# Reading a Charged Groove: Nanobody Swaps Against a CRISPR-Associated Protein

How does a small protein grip a surface where acids, bases and aromatic rings sit side by side? A side chain that pleases one neighbor may offend the next. The target is a CRISPR type III-associated protein domain-containing protein from Megamonas, and the binder is a nanobody, which reaches it mainly through three loops, CDR1, CDR2 and CDR3.

Target sequence: MGIYKIKIIAKSSLLLATNKSDITIDTQVIHDRYGMPYFPAKRFKGLLYESALEMAEISQEKWITIKEIDELFGISDSESNIRMENFYLPNYEQMCKDWQYLNNQYKGIFTKQSVLELYTDIRFQTAIDKETGTAKSTSLYNMQVIDQGTEFEGAIELVKDTDENLLILILALKNLRFVGAKRNRGYGEIYCKWENNEDRYNEVLNKLKNRVI

Starting nanobody: QVKLEESGGGSVQTGGSLRLTCAASGRTLSVFAMGWFRQAPGKEREFVSGIRLLIGSTGYADSVKGRFTISRDNAKNTVDLQMNSLKPEDTAIYYCAANEDGHIAYYEDEYDYWGQGTQVTVSS

Modelled complex:
Amino acid sequence: MGIYKIKIIAKSSLLLATNKSDITIDTQVIHDRYGMPYFPAKRFKGLLYESALEMAEISQEKWITIKEIDELFGISDSESNIRMENFYLPNYEQMCKDWQYLNNQYKGIFTKQSVLELYTDIRFQTAIDKETGTAKSTSLYNMQVIDQGTEFEGAIELVKDTDENLLILILALKNLRFVGAKRNRGYGEIYCKWENNEDRYNEVLNKLKNRVI
Amino acid sequence: QVKLEESGGGSVQTGGSLRLTCAASGRTLSVFAMGWFRQAPGKEREFVSGIRLLIGSTGYADSVKGRFTISRDNAKNTVDLQMNSLKPEDTAIYYCAANEDGHIAYYEDEYDYWGQGTQVTVSS
Repeated sequence: MGIYKIKIIAKSSLLLATNKSDITIDTQVIHDRYGMPYFPAKRFKGLLYESALEMAEISQEKWITIKEIDELFGISDSESNIRMENFYLPNYEQMCKDWQYLNNQYKGIFTKQSVLELYTDIRFQTAIDKETGTAKSTSLYNMQVIDQGTEFEGAIELVKDTDENLLILILALKNLRFVGAKRNRGYGEIYCKWENNEDRYNEVLNKLKNRVI
Repeated sequence: QVKLEESGGGSVQTGGSLRLTCAASGRTLSVFAMGWFRQAPGKEREFVSGIRLLIGSTGYADSVKGRFTISRDNAKNTVDLQMNSLKPEDTAIYYCAANEDGHIAYYEDEYDYWGQGTQVTVSS
């Protein structure tokens, strides 16, 4: 069993949206009960899976294979061998304790939305009418984005911590540079930083480099 | 489906010690957070201690900090609460709880799974 601590760093504003909207915000950022944004484990795991598949394609399965990836992520019919927590802001547990205190002392003053505004901004966009090529008269919409520079921390477990499984994780994390669709260019750039086990990481990566030669 | 089962409750004198164990079954819990809550007669259930199962970091209510120690055994799927220097105020039903988010939470409604509870009684 291997445990790898990862930091996700927003290199540009992030659109980590819920599927829900309200009257005033067309696209809302995913946040916890206190109003703090986080990166859900299910969302990040899906991004890693797609990133790993891209690396298999790029290498024509010479570095890692689709079969190995599917086994790691639990696609084929086995229990997933990769597990992860939600990724939260730095010092998250202390911040939850602090918010619990503040909410008990100042009931009704701090709302989810007022806290969320500390970490986010609102952007306004105009949609283009495909038939006319001009802005639609009713097409102004807004979206909430997580501020550039925001960091999320979490841990990833490899249940079977083999060199093959770790290589998949290494390549998927190295390749994962964007969250969101291509139409969100200028948004969603991330960097995934390893926070521990650097010797193990380097050992496995060097074995790949030696084999490619 | 997760099933939690507490054990180790009982009666002790003031200044005594007890060790509670919560055994988890049904799913692998390695990315969960687990914790202990307690409910004294006529009071609301309150947070006592929590642990992130993956990395082992811990949190404590101020009233038990320094006296209680939470620990985990991921191989056995158990969490223990070592309770030292017990006071009559520690008398309560102690409940084991778990959440899938993997962070220590201080509100009971943030926990998805609960045990049946075990009685701890501290006499003068």

Both chains are numbered sequentially. The target site includes basic Arg33, Arg83 and Lys97, acidic Glu85, Glu93 and Glu157, and the rings of Tyr34, Tyr88 and Tyr92. Models, not laboratory measurements, supply every structure and every binding verdict below.

Each design changes the template, the best design so far. If predicted binding improves, the design becomes the template; otherwise its swaps are dropped.

## 1. Swaps at Ser57 and Asp109

Problem: One design puts tryptophan in place of Ser57 in CDR2 and arginine in place of Asp109 in CDR3. What do a large ring and a reversed charge do?

Solution: The design is predicted to bind much more weakly. In the template, Ser57 only grazes target Glu93, while Asp109 forms a salt bridge with target Arg33. Neither new side chain can be placed reliably. Arginine at 109 probably repels Arg33, though the tryptophan may also contribute.

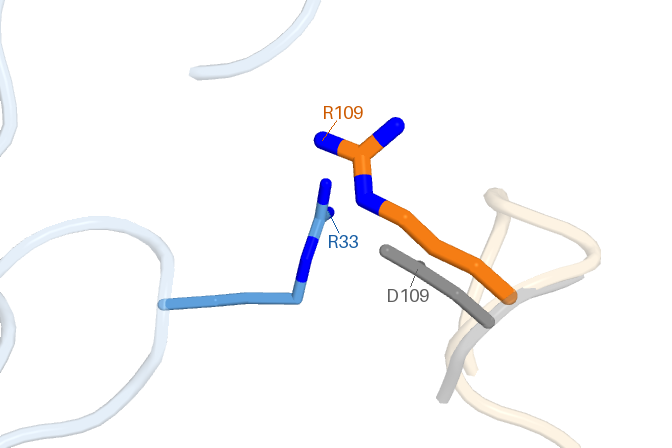
Arginine (orange) in place of Asp109 (gray), with target Arg33 in blue. Dashes in these pictures mark polar contacts in a single prediction; a bond that most other predictions lack is treated as absent in the text.

## 2. Swaps at Tyr106 and Glu110

Problem: Leucine goes in place of Tyr106 and tyrosine in place of Glu110, both in CDR3. How does moving the ring along the loop affect binding?

Solution: Predicted binding is about level with the template. Tyr106 lies against target Cys96, Lys97 and Gln100; leucine keeps the last two. Glu110 gives up its salt bridge with Arg33, but tyrosine hydrogen-bonds to that residue's backbone and covers Arg33 and Tyr34. The losses and gains plausibly offset each other.

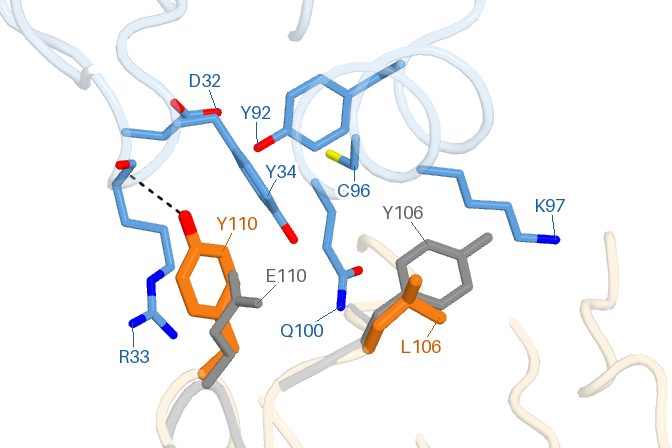
Leucine in place of Tyr106 and tyrosine in place of Glu110, near target Arg33, Tyr34, Lys97 and Gln100.

## 3. Swaps at Thr28, Val31 and Tyr106

Problem: In CDR1, leucine replaces Thr28 and aspartate replaces Val31; in CDR3, lysine stands in place of Tyr106. Do the new charges suit their surroundings?

Solution: A large predicted loss follows. Thr28 and Val31 both rest on target Arg83, and Val31 also touches Met84. Tyr106 sits over Cys96, Lys97 and Gln100. The model gives no dependable placement for the replacements. Lysine near Lys97 sets like charges together, a likely cost, but the three swaps cannot be separated.

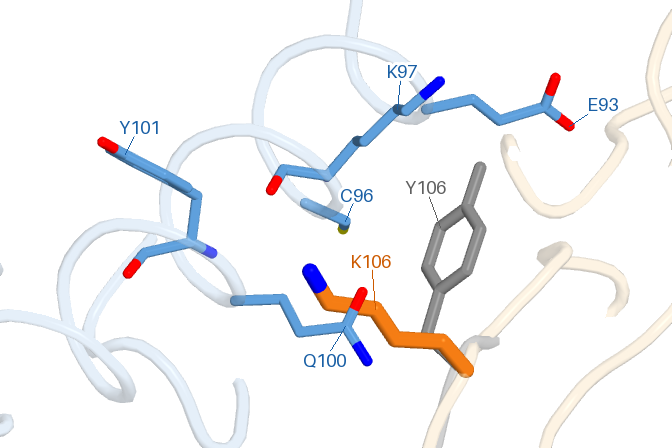
Lysine in place of Tyr106, laid onto the earlier design's pose, near target Cys96, Lys97 and Gln100.

## 4. Swaps at Tyr107 and Asp109

Problem: Aspartate goes in place of Tyr107 and glutamine in place of Asp109, two positions apart in CDR3. Does it matter which one carries the acid?

Solution: This design is expected to be a weaker binder. Tyr107 covers target Arg33, Tyr34 and Gln100; aspartate keeps Gln100 and forms a salt bridge with Arg33. Glutamine at 109 has only a hydrogen bond to Arg33 where Asp109 had a salt bridge. The charge pairing has in effect moved, while the contact with Tyr34 is gone, which may be part of the cost.

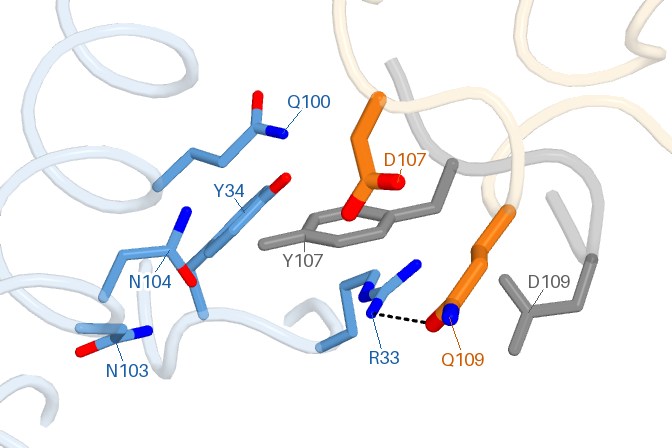
Aspartate in place of Tyr107 and glutamine in place of Asp109, near target Arg33, Tyr34 and Gln100.

## 5. Swaps at Tyr106 and Tyr107

Problem: Tryptophan replaces Tyr106 while aspartate again replaces Tyr107, this time with Asp109 left alone. What does this pairing do?

Solution: Predicted binding barely moves. Tryptophan touches only Lys97, less than Tyr106 did. Aspartate trades broad contact for a salt bridge with Arg33, and the binder's Glu110 now reaches Tyr34. These new polar contacts may balance the lost packing.

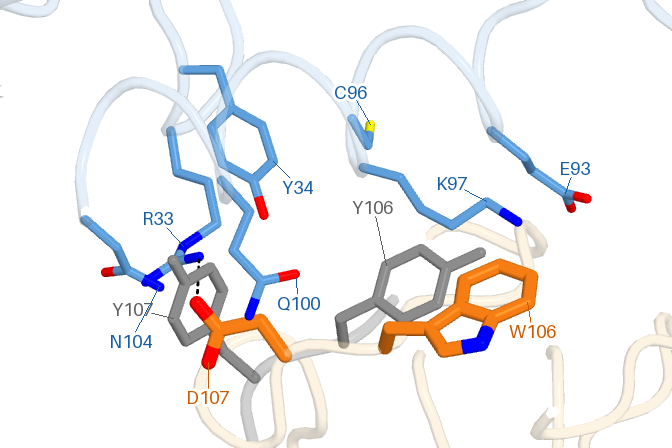
Tryptophan in place of Tyr106 and aspartate in place of Tyr107, near target Arg33, Tyr34, Lys97 and Gln100.

## 6. Swaps at Arg52, Tyr107 and Glu110

Problem: Glutamine takes the place of Arg52 in CDR2, and in CDR3 threonine replaces Tyr107 and arginine replaces Glu110. How does this redistribution of charge fare?

Solution: The design is predicted to diminish binding severely. Arg52 forms salt bridges with target Glu85 and Glu93, and Glu110 forms one with Arg33. No replacement settles into a trustworthy position. Neutral glutamine cannot form those salt bridges, and arginine at 110 would face Arg33, so lost and clashing charges are the likely trouble.

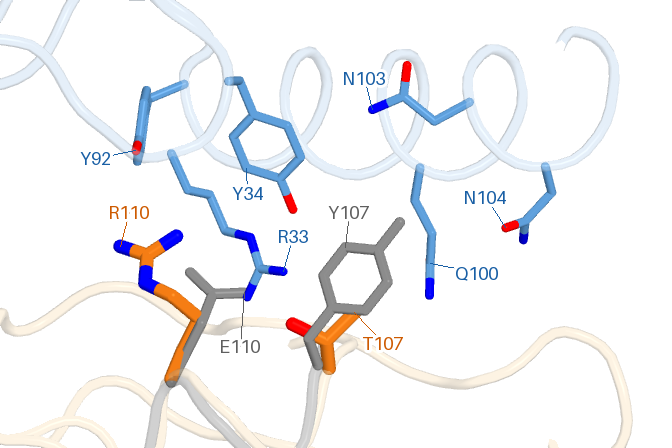
Arginine in place of Glu110 and threonine in place of Tyr107, laid onto the earlier design's pose, near target Arg33, Tyr34 and Gln100.

## 7. Swaps at Leu29, Tyr106 and Tyr107

Problem: Phenylalanine goes in place of Leu29 in CDR1, with proline in place of Tyr106 and histidine in place of Tyr107 in CDR3. What happens when one loop gains a ring and another gives up two tyrosines?

Solution: The design is predicted to bind more tightly, and all three swaps enter the template. Leu29 had no lasting contact; Phe29 forms a backbone hydrogen bond to Arg83. Val31 gains one too, and Phe32 now covers Arg83 and Met84. CDR3 contact thins: proline only brushes its neighbors, and histidine keeps Arg33 alone. The new contacts gather in CDR1, which hints at the source of the gain without proving it.

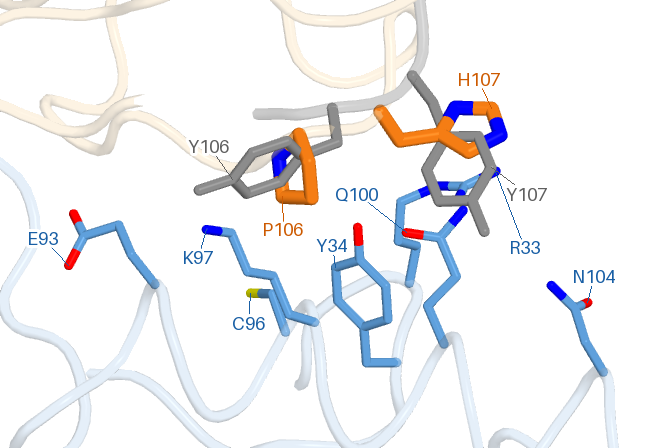
Proline in place of Tyr106 and histidine in place of Tyr107, near target Arg33, Tyr34, Cys96, Lys97 and Gln100.

## 8. Swaps at Ile104 and His107

Problem: Leucine replaces Ile104 and aspartate replaces His107, both in CDR3. Does an acid at 107 behave differently on the new template?

Solution: No clear change is predicted. Leucine still rests on Glu93 but loses the backbone hydrogen bond that Ile104 made there. Aspartate keeps contact with Arg33 and adds a salt bridge. Elsewhere, the binder's Asp101 loses its hydrogen bonds with target Asn86, a plausible counterweight.

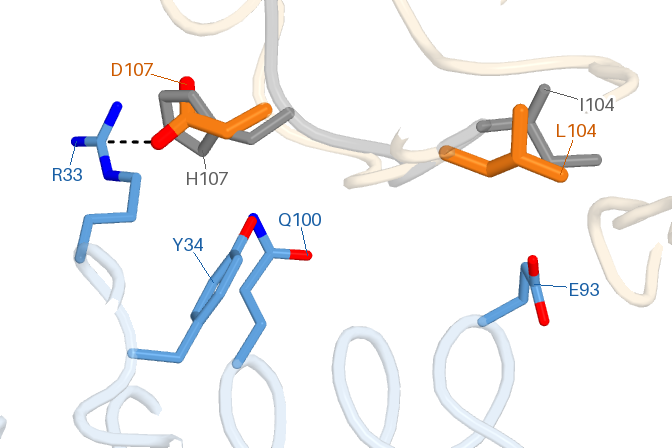
Aspartate in place of His107 and leucine in place of Ile104, near target Arg33, Tyr34, Glu93 and Gln100.

## 9. Swaps at Ile104 and Ala105

Problem: Threonine goes in place of Ile104 and valine in place of Ala105, neighbors in CDR3. What follows when bulk shifts by one position?

Solution: Predicted binding is stronger, and both swaps are kept. Threonine scarcely meets Glu93, whereas Ile104 had packed there and formed a backbone hydrogen bond. Ala105 touched Cys96; valine instead lies against Tyr34 and Tyr92. Arg52 also gains hydrogen bonds to the backbones of Asn86 and Glu153, though Asp109 loses its salt bridge with Arg33. The larger nonpolar side chain at 105 probably suits the tyrosines.

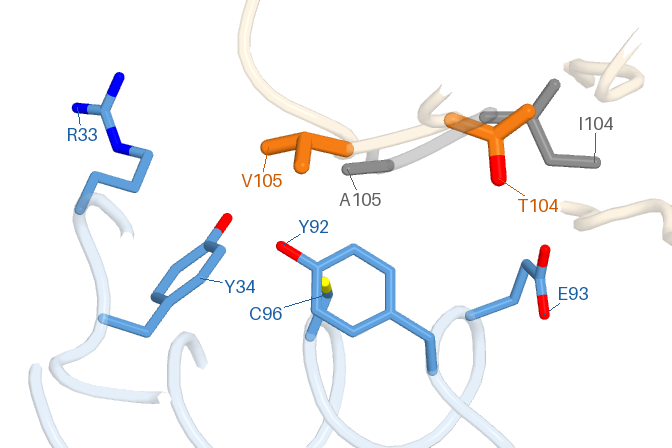
Valine in place of Ala105 and threonine in place of Ile104, near target Tyr34, Tyr92, Glu93 and Cys96.

## 10. Swaps at Phe32 and Glu110

Problem: Isoleucine replaces Phe32 in CDR1, and phenylalanine replaces Glu110 in CDR3. Does a ring serve better at one end of the site than at the other?

Solution: There is a predicted gain, and both swaps join the template. Isoleucine keeps Arg83 and Glu85 but drops Met84. Phe110 gives up Glu110's salt bridge with Arg33, yet covers both Arg33 and Tyr34. Phe29 newly reaches Ile82, and Asp101 regains its hydrogen bond to Asn86. Ring contact at 110 may repay the lost charge pair, but the swaps were tested together.

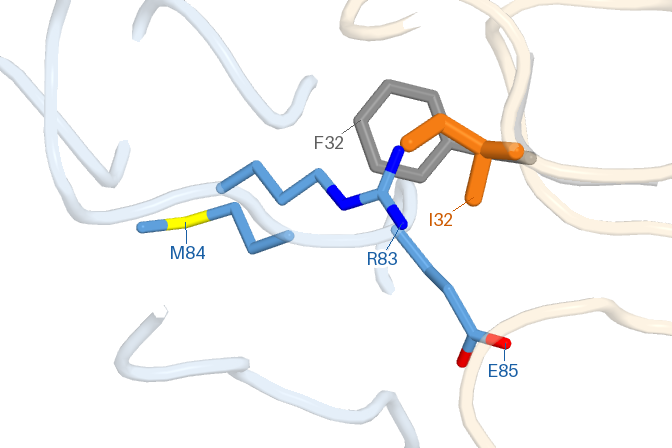
Isoleucine in place of Phe32, near target Arg83, Met84 and Glu85.

## 11. Swaps at Phe29 and Asp101

Problem: Serine takes the place of Phe29 in CDR1, and glutamate the place of Asp101 in CDR3. How much depends on the ring, and on the length of the acid?

Solution: Predicted binding is far weaker. Phe29 is bedded among target Glu79, Ser80, Ile82, Arg83 and Val159; serine just grazes Arg83. Glutamate keeps the backbone pairing with Asn86 but loses the side chain's hydrogen bond. Serine is small and polar, so the emptied nonpolar contact is a likely cause.

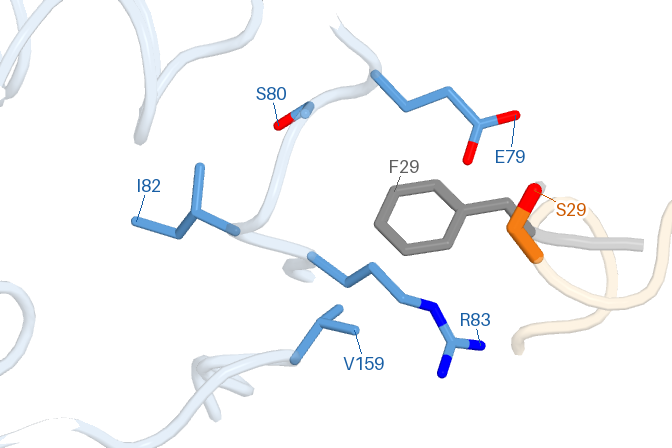
Serine in place of Phe29, near target Glu79, Ser80, Ile82, Arg83 and Val159.

## 12. Swaps at Phe29, Ile32 and Asp109

Problem: Valine replaces both Phe29 and Ile32 in CDR1, and histidine replaces Asp109 in CDR3. Is a smaller nonpolar side chain enough at 29?

Solution: The design is predicted to bind much more weakly. Valine at 29 keeps Arg83, including the backbone hydrogen bond, but leaves the other four neighbors. Valine at 32 retains only Glu85, and histidine loses Asp109's contact with Arg33. Reduced size in CDR1 plausibly hurts, with the share of each swap unknown.

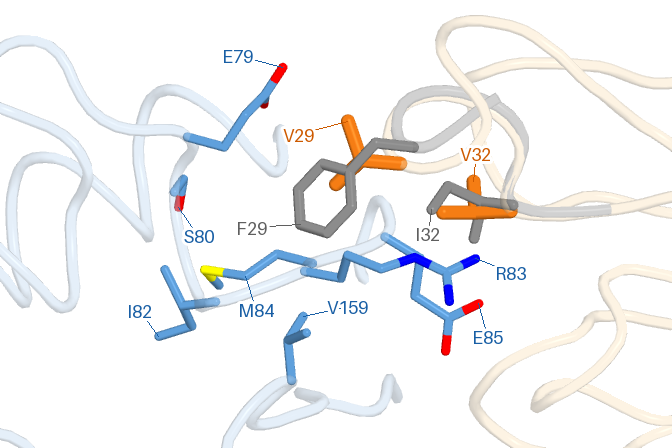
Valine in place of Phe29 and of Ile32, near target Ile82, Arg83, Glu85 and Val159.

## 13. Swaps at Gly102 and Phe110

Problem: Aspartate goes in place of Gly102 and leucine in place of Phe110, both in CDR3. What do an added charge and a lost ring do here?

Solution: A steep predicted loss results. Gly102 lightly touches target Glu85, and Phe110 covers Arg33 and Tyr34. Neither replacement has a reliable modelled position. An acid near Glu85 is probably unwelcome, but the leucine could matter as much.

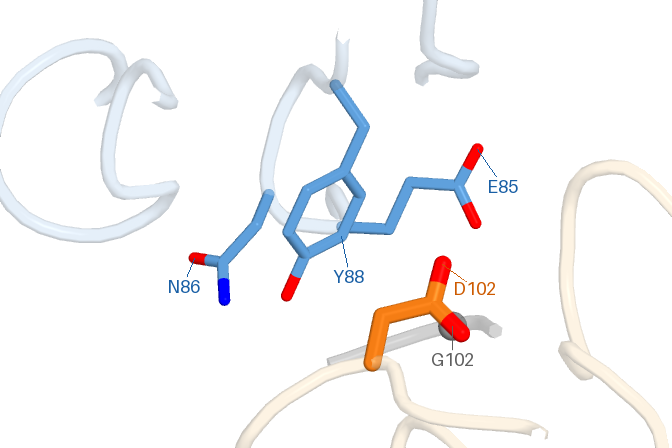
Aspartate in place of Gly102, near target Glu85, Asn86 and Tyr88.

## 14. Swaps at Ile55 and Asp101

Problem: Tryptophan replaces Ile55 in CDR2, and glutamine replaces Asp101 in CDR3. Does a wider side chain at 55 find more to hold?

Solution: Predicted binding is essentially unchanged. Ile55 touches only Lys5; tryptophan adds Glu153, Gly154 and Ala155, with backbone hydrogen bonds to Lys5 and Glu85. Glutamine keeps the backbone pairing with Asn86 and reaches Tyr88, but loses the side chain's hydrogen bond. That loss may offset the wider contact.

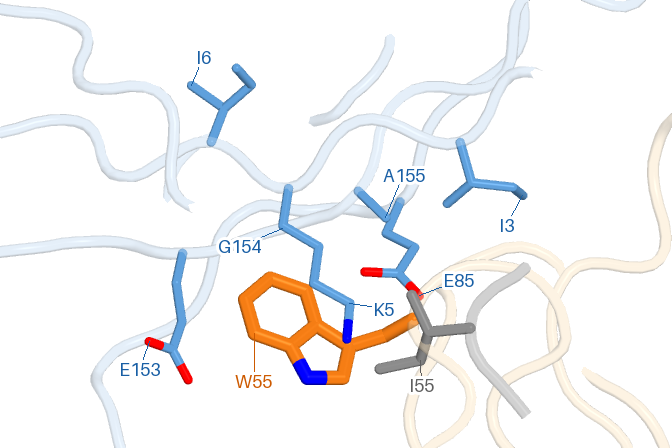
Tryptophan in place of Ile55, near target Lys5, Glu85, Glu153, Gly154 and Ala155.

## 15. Swaps at Arg52, Ile55 and His107

Problem: In CDR2, lysine replaces Arg52 and leucine replaces Ile55; in CDR3, leucine replaces His107. Are these conservative swaps interchangeable with the originals?

Solution: The design is expected to be a much weaker binder. Lysine's salt bridge falls on Glu93 instead of Glu85. Leucine at 55 adds Ile3 and Ala155 to Lys5, and leucine at 107 adds Tyr34 and Cys96 to Gln100. Contacts mostly increase, so they do not explain the drop.

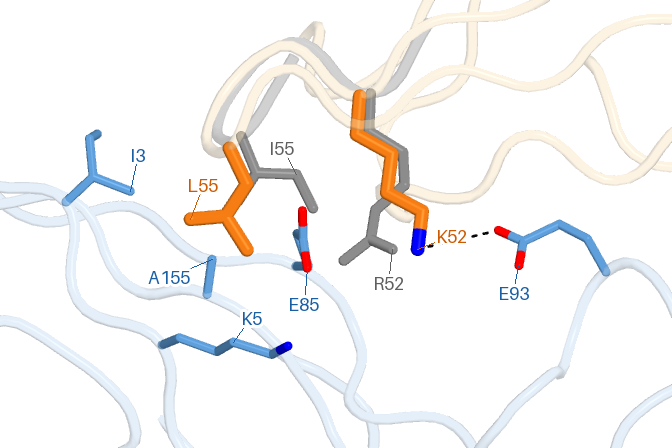
Leucine in place of Ile55 and lysine in place of Arg52, near target Ile3, Lys5, Glu85, Glu93 and Ala155.

## 16. Swaps at His107 and Phe110

Problem: Asparagine goes in place of His107 and tryptophan in place of Phe110, both in CDR3. Does a still larger ring system at 110 help?

Solution: The swaps are predicted to weaken binding greatly. Asparagine merely skims Tyr34 and Gln100. Tryptophan keeps Arg33 and Tyr34 and adds Asp32, but Phe29 loses Ile82 and Val159 at the far end of the site. The larger ring may disturb the fit, though the contacts leave this open.

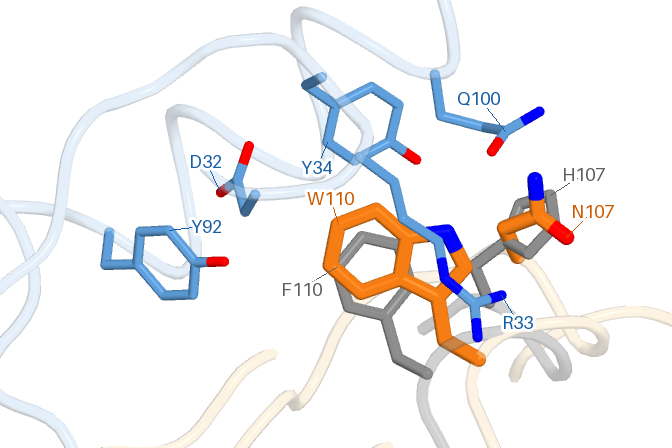
Tryptophan in place of Phe110 and asparagine in place of His107, near target Asp32, Arg33, Tyr34 and Gln100.

## The best design, and what this target wants

The best design is the template formed by the Phe32 and Glu110 swaps. It carries Phe29, Ile32, Thr104, Val105, Pro106, His107 and Phe110, and its predicted binding is much stronger than the start's.

Final nanobody: QVKLEESGGGSVQTGGSLRLTCAASGRTFSVIAMGWFRQAPGKEREFVSGIRLLIGSTGYADSVKGRFTISRDNAKNTVDLQMNSLKPEDTAIYYCAANEDGHTVPHEDFYDYWGQGTQVTVSS

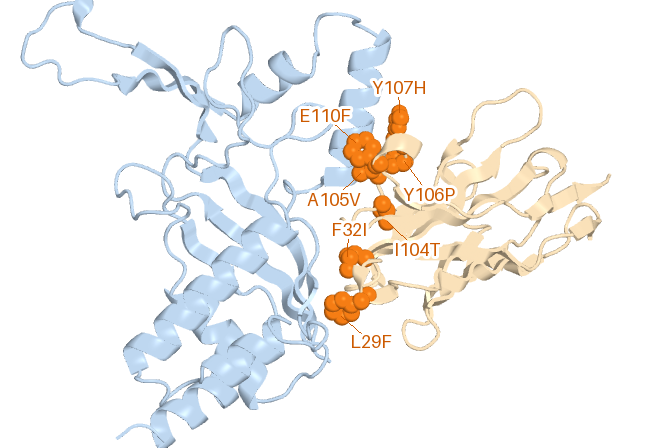
The whole final complex, with the target in pale blue, the binder in pale orange and the side chains that differ from the start as orange spheres.

The predictions favor a large aromatic side chain at 29, set among Ile82, Arg83 and Val159; serine and valine there both came with large predicted losses, always alongside other swaps. At 110, phenylalanine over Arg33 and Tyr34 belongs to the best design. Tyrosine held level on an earlier template, while leucine, tryptophan and arginine appeared only in much weaker designs.

Position 105 appears to suit a modest nonpolar side chain near Tyr92 and Cys96. Arg52 is best kept for its salt bridge with Glu85, since designs with glutamine or lysine there fell far behind. Asp101 pairs with Asn86; glutamine was tolerated, while glutamate came with a large loss. Asp109 is also worth keeping near Arg33, as every design that replaced it did worse.

Position 107 is less settled: histidine is in the best design, and aspartate held level twice but fell behind once. What to avoid is clearer in chemistry than in proof: positive charge facing Arg33 or Lys97, and added negative charge near Glu85. Because every design combined swaps, these remain leads to test one at a time.